The target is the bacterial haloacetate dehalogenase H-1.

Target sequence: MFFGFDELDITVNGVRLRGRVGPACGKPPLLLLHGHPESHLMWHRVAPALAEDFFIVAPDLRGYGNSERPQASPDHSTYSKREMARDCVELMAALGHQQFYVAGHDRGARVAARLAADSPECVTRVMLLDIAPTLDMYEGTTRDFASAYWHWFFLIQPAPLPETLIGADPRAYVEGVMGARHAGLAPFPRDVLDHYIAGFAGIERARGACEDYRAAATIDLDHDRRDRDQGRKIAAPLRVLWGKHGVIERLFEPLELWQNIADTVSGRALDCGHYLPEEQPEEIVAEMRAFFGDCA

Starting minibinder sequence: DDDEFTEEQLEQLRMMLKWLKRMLRKLKKRDDDDDDDDDDDDDDDDDDDDDDGDTKSKLRKQAKEFINFFIWLIAELEEELEQ

Backbone model:
């Protein structure tokens, strides 16, 4: 997987980021951001095809995969989506790109949305996979949502409870969360799944994900509320895709919700669950080619 | 379909509840793991130590509270299926 790509190993914004980059070719830059509980490997089925049209940058987010897990702060700002978005601006700038396309899945989509909001001069188009806005999902929490996304409420429990439990048995946690969705574990090759599991082995490795969610339940919501109070919308064209058999389709209205906070929104459901690039790689490649490829 | 969605959620919550209960049993015991493989449903009166200085005791309390939340969710979804 990732044949012809280079290893990413760079320190930006005070954090060491790992992942994959390239191949270098002078093509338009496309930043791909993974979510929980995955790593940049979730792009393995789409990145080779997309590299025919784009210069691909696929980091492990801070706190995930082989990237650094910086020390948590009392206000959870170290793992805010704003701080993670700064990583992305500095990463792309270090690779020579002040403007780029971005696509994100799950937590990576939350970083992508914050990035587009905070750095409109950098993000020319943004694609979000299988999320509604964080604030709307928390304020719209129901029993059905809490049941389907129980990990949102587990991961925010006071440290070090979730870190301890996940770190002691990361396989059961990762397989439980990922296997609960539409396709079970079928989309995930064993070696890819083992890589995801290794990213959660031990308290220190599990800390980043827990802090990611603690930030989302606290400081990230403050940032989102401030944008809404100021009428600040995402200026870049935004395309949202979600799984027809997933929680976003069933419990939320993603087009309406994103239209409230972005100027230009399009999107649709795909015939899959939560893990769109791994379940429907050909559709994702086609969607990205069309959405990003129509630009100069 | 609401019933299919609810049944799928119940199955996943029951599986994760078993995991949480197993982890709680590990937090109660201080020794090696070879004694903890039993599928033993422990009641919540095994330890009554509420000392704030014991990190393992605090983790047990937190785990019990979260397990109670899971039990409540499961009971609510079971009631829904019986309608």
């Amino acid at each position: 997987m990732f044949f012809g790509f280079d290893e990413l190993d760079i320190t930006v914004n005070g954090v060491r980021l790992r992942g994959r980059v390239g191949p270098a070719c002078g093509k338009p830059p496309l930043l791909l951001l993974h979510g929980h509980p995955e790593s940049h490997l979730m792009w393995h089925r789409v990145a080779p095809a997309l590299a025919e049209d784009f210069f691909i940058v696929a980091p492990d987010l801070r706190g995930y995969g082989n990237s650094e897990r910086p020390q948590a702060s009392p206000d959870h700002s170290t793992y805010s989506k704003r701080e993670m978005a700064r990583d992305c601006v500095e990463l792309m700038a270090a690779l020579g790109h002040q403007q780029f396309y971005v696509a994100g899945h799950d937590r990576g989509a939350r970083v992508a949305a914050r990035l587009a909001a905070d750095s409109p001069e950098c993000v020319t188009r943004v694609m979000l996979l299988d999320i509604a806005p964080t604030l709307d999902m928390y304020e719209g929490t129901t029993r059905d949502f809490a049941s389907a996304y129980w990990h949102w409420f587990f991961l925010i429990q006071p440290a070090p409870l979730p870190e301890t439990l996940i770190g002691a048995d990361p396989r059961a946690y990762v397989e439980g969360v990922m296997g609960a969705r539409h396709a079970g574990l079928a989309p995930f090759p064993r070696d890819v799944l083992d890589h995801y599991i290794a990213g959660f082995a031990g308290i220190e490795r599990a800390r980043g994900a827990c802090e990611d969610y603690r930030a989302a339940a606290t400081i990230d919501l403050d940032h989102d509320r401030r944008d809404r109070d100021q009428g600040r919308k995402i200026a870049a064209p935004l395309r949202v895709l979600w799984g027809k058999h997933g929680v976003i389709e069933r419990l939320f209205e993603p087009l309406e919700l994103w239209q409230n906070i972005a100027d230009t929104v399009s999107g649709r459901a795909l015939d899959c669950g939560h893990y769109l690039p791994e379940e429907q790689p050909e559709e994702i490649v086609a969607e990205m080619r069309a959405f990003f490829g129509d630009c100069a | 379909d609401d019933d299919e969605f609810t049944e799928e959620q119940l199955e996943q919550l029951r599986m994760m509840l078993k995991w949480l209960k197993r982890m709680l049993r590990k937090l109660k015991k201080r020794d090696d793991d070879d004694d903890d493989d039993d599928d033993d449903d422990d009641d919540d009166d095994d330890d009554d130590d509420d000392d704030d200085g014991d990190t393992k005791s605090k983790l047990r309390k937190q785990a019990k509270e979260f397990i109670n939340f899971f039990i409540w969710l499961i009971a609510e979804l079971e009631e829904e299926l019986e309608q």

Every structure and binding outcome here is computed, and none has been measured.

## Round 1: Asp1

Problem: How does Asp1→Asn, which removes a negative charge from the binder's N-terminal loop, compare with the starting design?

Solution: Predicted binding is far weaker. Asp1 only grazes the target's Arg250, yet with Asn the binder can no longer be placed reliably. So slight a contact does not explain the loss. The starting design remains the template, the best design so far, on which the next mutation is made.

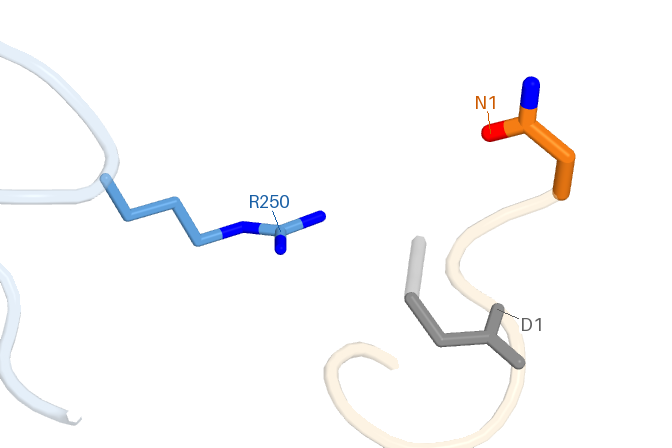
Asp1→Asn, laid onto the template's pose near target Arg250, with the old side chain gray, the new one orange and the target residue blue. Only one of the repeated predictions is pictured each time, with dashes for its possible hydrogen bonds; the discussion ignores those that don't recur across predictions.

## Round 2: Leu13, Leu73 and Glu76

Problem: What follows from Leu13→Gln/Leu73→Met/Glu76→Arg, which alters both binder helices?

Solution: A large predicted loss, with no dependable binding mode. In the template, Leu13 rests against target Ser147 and Trp150, Leu73 skims the surface, and Glu76 lies against target Arg143. A polar amide beside Trp150 or a positive charge beside Arg143 could be unfavorable, but the mutations cannot be judged separately.

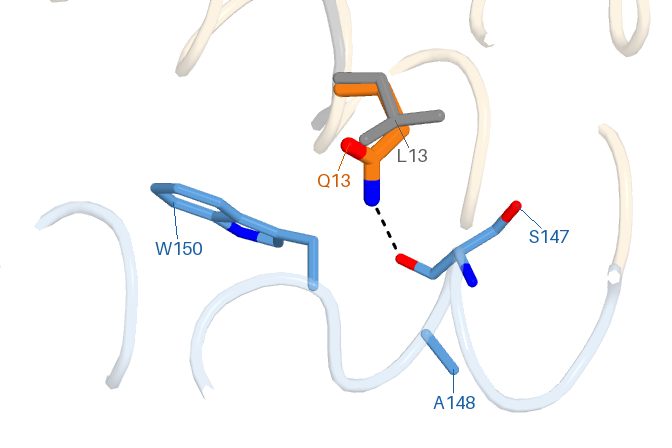
Leu13→Gln with target Ser147, Ala148 and Trp150.

## Round 3: Leu73

Problem: What does Leu73→Glu do in helix 2?

Solution: It is predicted to be strongly deleterious, leaving the binder's placement uncertain. Leu73 only brushes target Arg143, Ala146 and Ser147, so lost contacts explain little. Partly burying a carboxylate may cost more than the nearby arginine can repay.

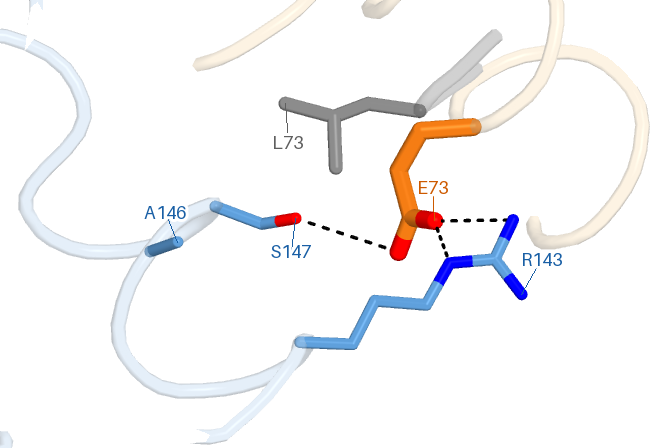
Leu73→Glu with target Arg143, Ala146 and Ser147.

## Round 4: Leu13

Problem: Leu13→Ala shortens a nonpolar side chain in helix 1. How does the design fare?

Solution: It underperforms badly in silico, and no convincing complex forms. Leucine reaches target Ser147 and Trp150, whereas alanine's methyl group is probably too short to fill the space beside the indole ring.

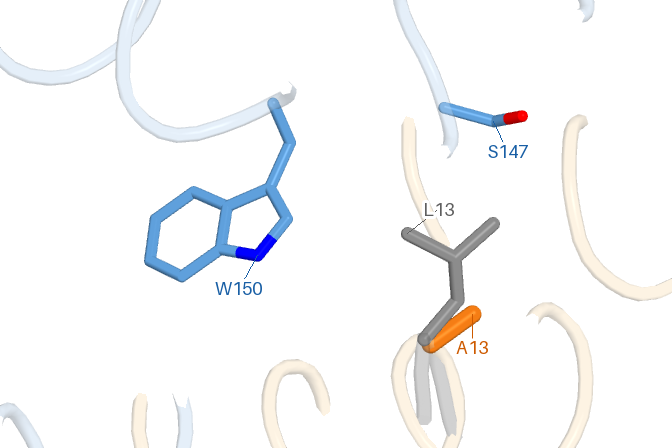
Leu13→Ala with target Ser147 and Trp150.

## Round 5: Phe66

Problem: What is the effect of Phe66→Val, an aromatic-to-aliphatic swap in helix 2?

Solution: The variant is predicted to bind much more weakly. Phe66 nestles among target Trp150, Phe153, Phe154 and Gln157, and with Val the binder finds no clear position. This largely aromatic patch seems to need a broad side chain. Valine is also less suited to a helix.

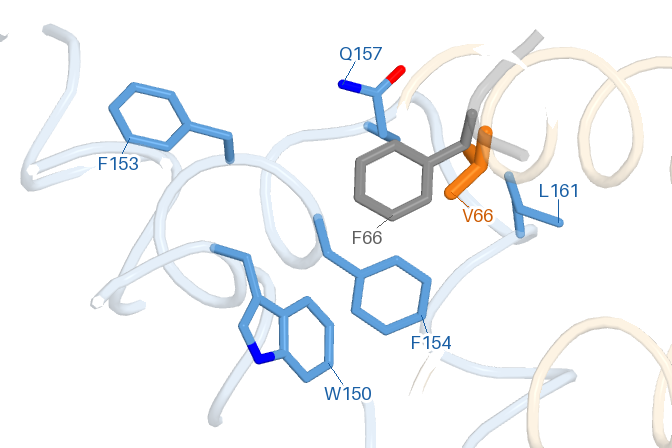
Phe66→Val with target Trp150, Phe153, Phe154, Gln157 and Leu161.

## Round 6: Leu59

Problem: Leu59→Gln puts a polar residue of similar size in helix 2. What happens?

Solution: Predicted binding is much weaker, and the docking becomes unreliable. Leu59 covers target Pro160, Leu161 and Thr164. That mostly nonpolar surface probably offers an amide little in return for the water it must shed.

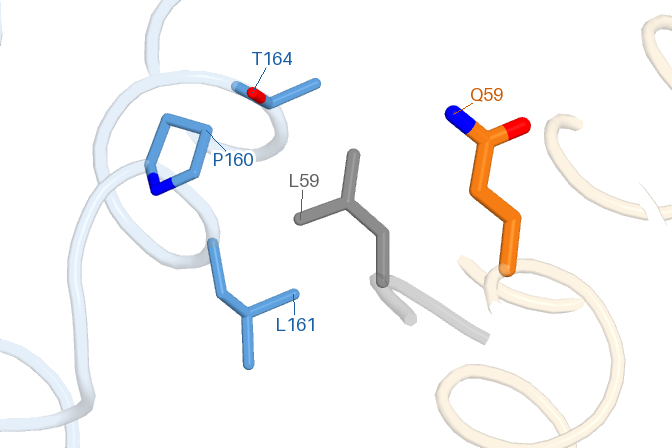
Leu59→Gln, laid onto the template's pose, with target Pro160, Leu161 and Thr164.

## Round 7: Glu8

Problem: How does the charge reversal Glu8→Lys in helix 1 fare?

Solution: It outperforms the template in silico. Neither side chain touches the target consistently, so direct contacts do not explain why. Elsewhere, binder Leu20 now meets target Phe154, while binder Phe5 and Leu77 part from target Asp144 and Arg143, respectively. Lysine might ease repulsion within this very acidic binder. The mutation joins the template.

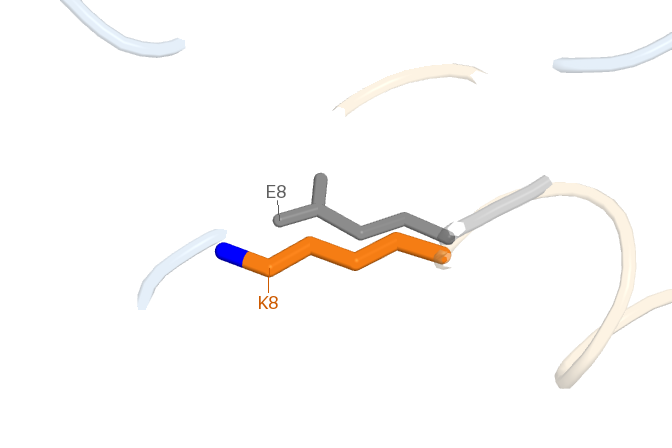
Glu8→Lys, with no target residue close enough to draw.

## Round 8: Arg22, Phe70 and Glu80

Problem: What comes of Arg22→Asp/Phe70→Met/Glu80→Gln, spread over both helices?

Solution: The set is predicted to be strongly deleterious. Asp22 gives up Arg22's salt bridge to target Asp169, and Gln80 reduces a salt bridge with target Arg143 to a hydrogen bond. Met70 still contacts target Trp150, but binder Leu27 leaves target Leu165. The lost charge pairs are a plausible cause, though no mutation is isolated.

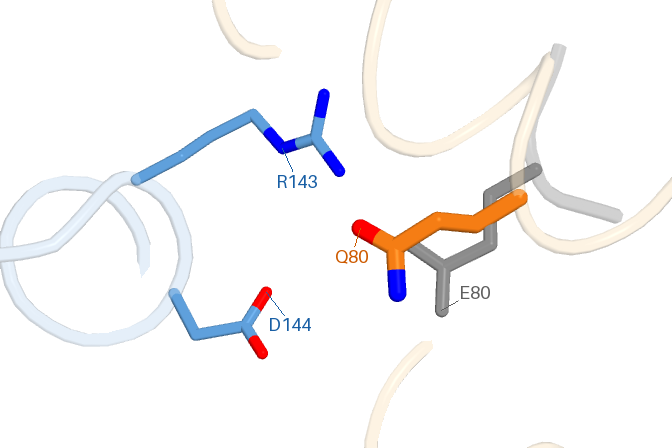
Glu80→Gln with target Arg143 and Asp144.

## Round 9: Gln12

Problem: Gln12→Phe trades an amide for a ring in helix 1. Which way does the prediction move?

Solution: The variant is predicted to bind more weakly. Both residues lie against target Ala180, but only glutamine hydrogen-bonds to the backbone of target Gly176. The added nonpolar surface apparently fails to make up for that bond.

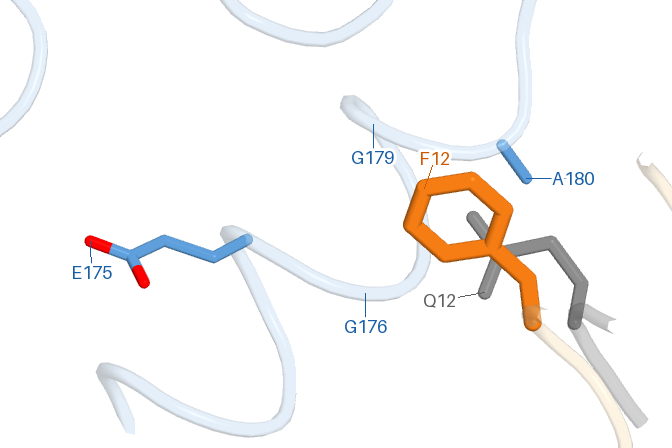
Gln12→Phe with target Glu175, Gly176, Gly179 and Ala180.

## Round 10: Glu76

Problem: How does Glu76→Met, late in helix 2, compare with the template?

Solution: It underperforms in silico. In the current template, Glu76 both leans on target Arg143 and forms a salt bridge with it. Methionine keeps only the packing, which suggests that a polar interaction with this arginine is worth having.

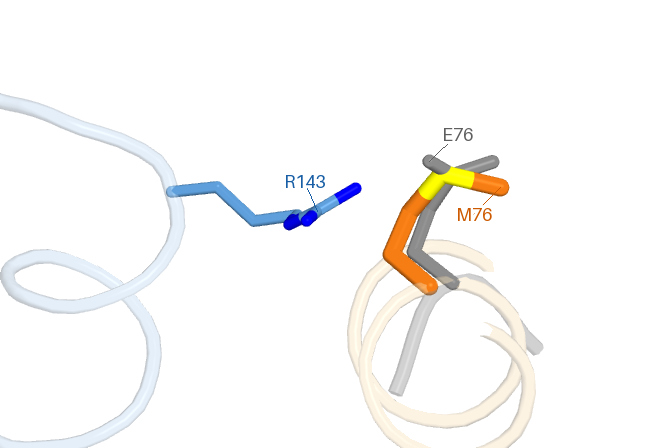
Glu76→Met with target Arg143.

## Round 11: Phe5

Problem: What does Phe5→Gln do near the start of helix 1?

Solution: It brings a predicted loss. Gln5 still lies against target Arg250, as Phe5 does, but binder Asp2 loses its salt bridge to that residue. The flat ring may be better at steadying the arginine against this end of the helix.

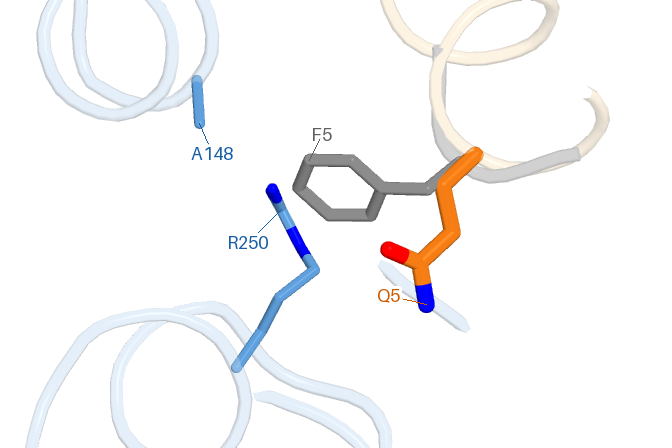
Phe5→Gln with target Ala148 and Arg250.

## Round 12: Gln12

Problem: Gln12→Asn shortens this helix 1 amide by a methylene. What is the result?

Solution: Predicted binding is stronger. Asn12 keeps the hydrogen bond to the target's Gly176 backbone and the contact with Ala180, and adds a hydrogen bond to target Trp150. The shorter amide seems better placed to reach both partners. Binder Lys8 also meets target Arg181, while binder Leu27 leaves target Leu165. This variant becomes the template.

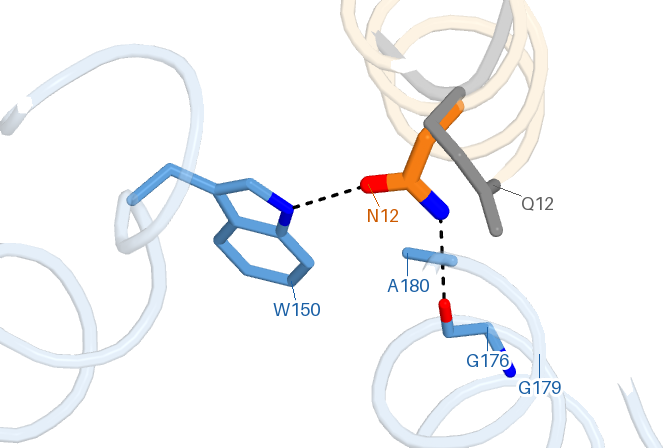
Gln12→Asn with target Trp150, Gly176, Gly179 and Ala180.

## Round 13: Asp2, Gln62 and Ala63

Problem: Asp2→Lys/Gln62→Glu/Ala63→Leu changes the tip of helix 1 and two neighbors in helix 2. How does it fare?

Solution: The variant is predicted to bind more tightly. Ala63 hardly reaches target Leu161, whereas Leu63 settles against target Leu165. Position 62 shifts from target Leu161 to Pro158, and binder Leu77 regains target Arg143. Lys2 only grazes target Arg250, giving up Asp2's salt bridge. Added nonpolar packing may outweigh that loss, but no single mutation can be credited. All three enter the template.

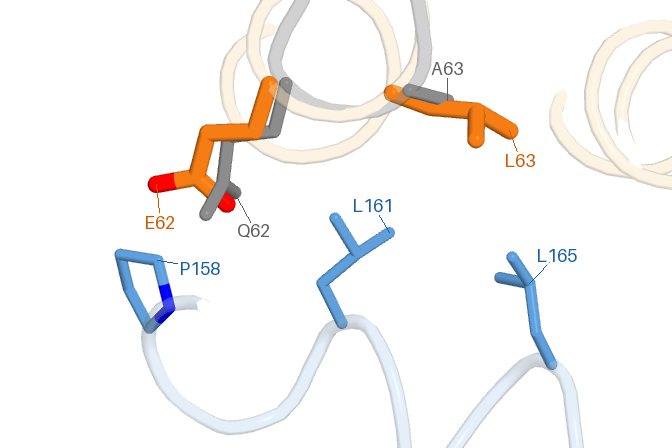
Gln62→Glu/Ala63→Leu with target Pro158, Leu161 and Leu165.

## Round 14: Phe5, Leu63 and Glu76

Problem: Phe5→Leu/Leu63→Tyr/Glu76→Tyr removes a ring from helix 1 and adds two to helix 2. What happens?

Solution: The predicted loss is large, and no trustworthy complex emerges. In the template, Phe5 contacts target Val247 and Arg250, Leu63 contacts target Leu165, and Glu76 pairs with target Arg143. The tyrosines may crowd the interface, though any of the three mutations could be responsible.

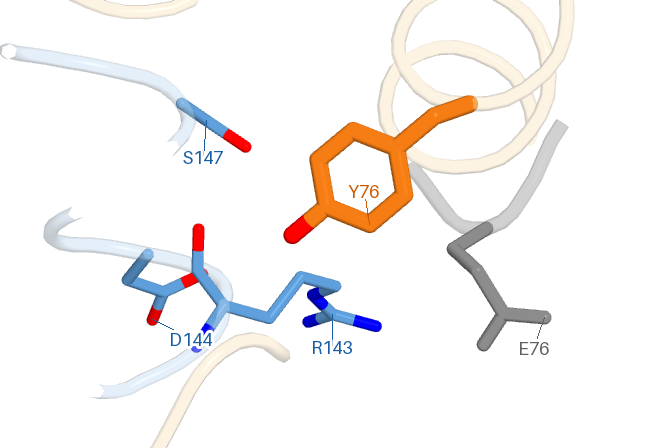
Glu76→Tyr, laid onto the template's pose, with target Arg143, Asp144 and Ser147.

## Round 15: Asp1, Leu20 and Lys64

Problem: What follows from Asp1→Gly/Leu20→Phe/Lys64→Arg, in the N-terminal loop and both helices?

Solution: The set is predicted to be about neutral. Leu20 only skims target Phe154 and Leu165, while Phe20 presses against both and against Trp150. Gly1 loses the salt bridge that Asp1 now makes with target Arg250, and position 64 has no lasting contact either way. Binder Trp19 trades target Ile166 for Asp169, and binder Leu77 leaves target Arg143. Gains and losses may cancel, and the template stays.

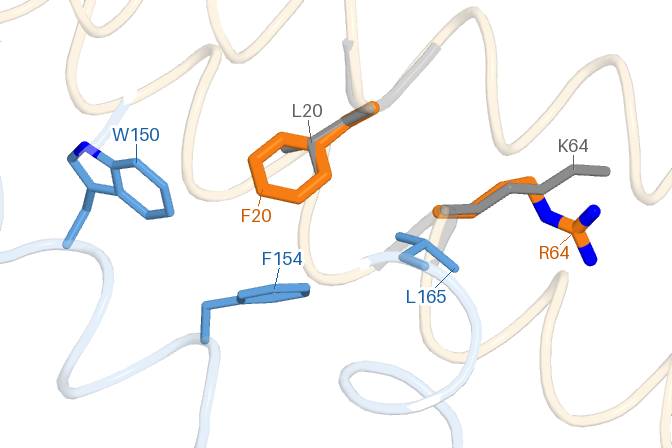
Leu20→Phe/Lys64→Arg with target Trp150, Phe154 and Leu165.

## Round 16: Glu76

Problem: Glu76→Ser puts a small hydroxyl side chain in helix 2. How does it compare?

Solution: Predicted binding is essentially unchanged. Serine still touches target Arg143 and replaces the salt bridge with side-chain and backbone hydrogen bonds. Compared with methionine in round 10, this suggests that hydrogen bonding can stand in for charge here. Elsewhere, binder Asn12 loses its hydrogen bonds to target Trp150 and Gly176. The template keeps Glu76.

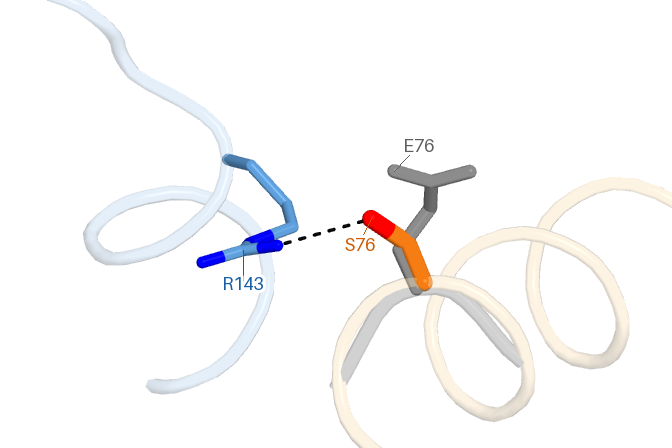
Glu76→Ser with target Arg143.

## Round 17: Leu13, Phe69 and Glu80

Problem: What is the effect of Leu13→Pro/Phe69→Asn/Glu80→Leu, across the two helices?

Solution: The variant underperforms by a wide margin in silico and cannot be docked with confidence. It replaces the leucine against target Ser147 and Trp150, a ring that brushes target Ala146, and an acid paired with target Arg143. Proline may also distort helix 1, although the contributions cannot be separated. The template is unchanged.

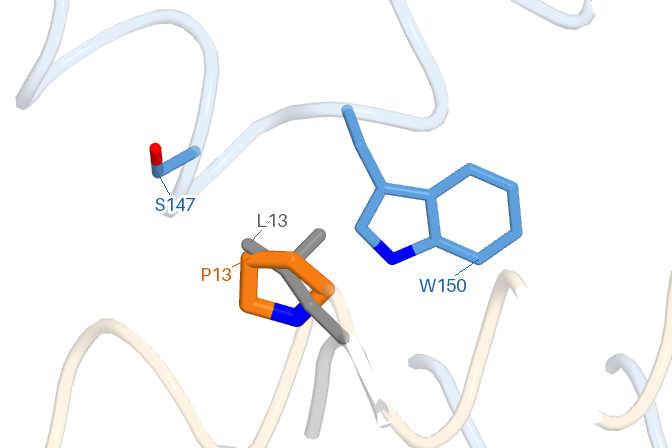
Leu13→Pro with target Ser147 and Trp150.

## What the predictions favor

The best design carries Asp2→Lys/Glu8→Lys/Gln12→Asn/Gln62→Glu/Ala63→Leu. It far outperforms the starting design in silico, and its interface is predicted with confidence.

Final sequence: DKDEFTEKQLENLRMMLKWLKRMLRKLKKRDDDDDDDDDDDDDDDDDDDDDDGDTKSKLRKELKEFINFFIWLIAELEEELEQ

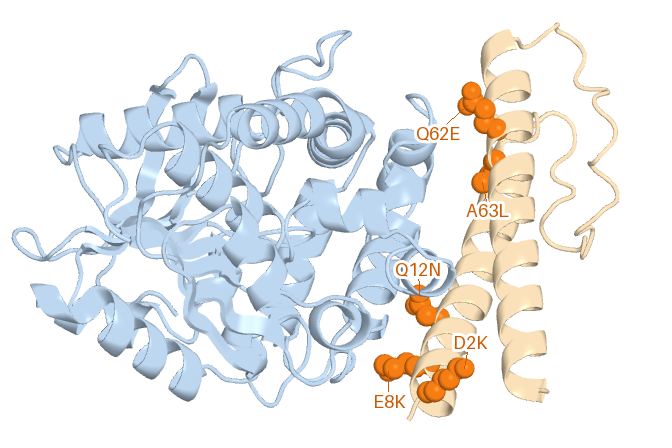
The final complex, with the target pale blue, the binder pale orange and side chains that differ from the start as orange spheres.

The predictions favor two helices that lay large nonpolar side chains over the target's Trp150, Phe153, Phe154, Leu161 and Leu165. Binder Leu13, Leu59 and Phe66 have the clearest support, since a single mutation to a smaller or more polar residue at each brings a large predicted loss. Binder Met16, Trp19, Met23, Leu63 and Phe70 extend this surface, though none is tested alone. At binder position 5, phenylalanine is preferred over glutamine against target Arg250.

Around that core, the models favor matched polar groups. Binder position 12 does best with a short amide near target Trp150 and the Gly176 backbone. Position 76 suits Glu or Ser, either of which can bond to target Arg143. The salt bridges from binder Arg22 to target Asp169 and from binder Glu80 to target Arg143 look worth keeping, on the evidence of combined mutations only. Lys is favored over Glu at binder position 8, for reasons the contacts leave open.

The predictions argue against trimming the binder's nonpolar anchors or making them polar, placing an acid at position 73, and replacing its polar groups at positions 12 and 76 with side chains that can only pack.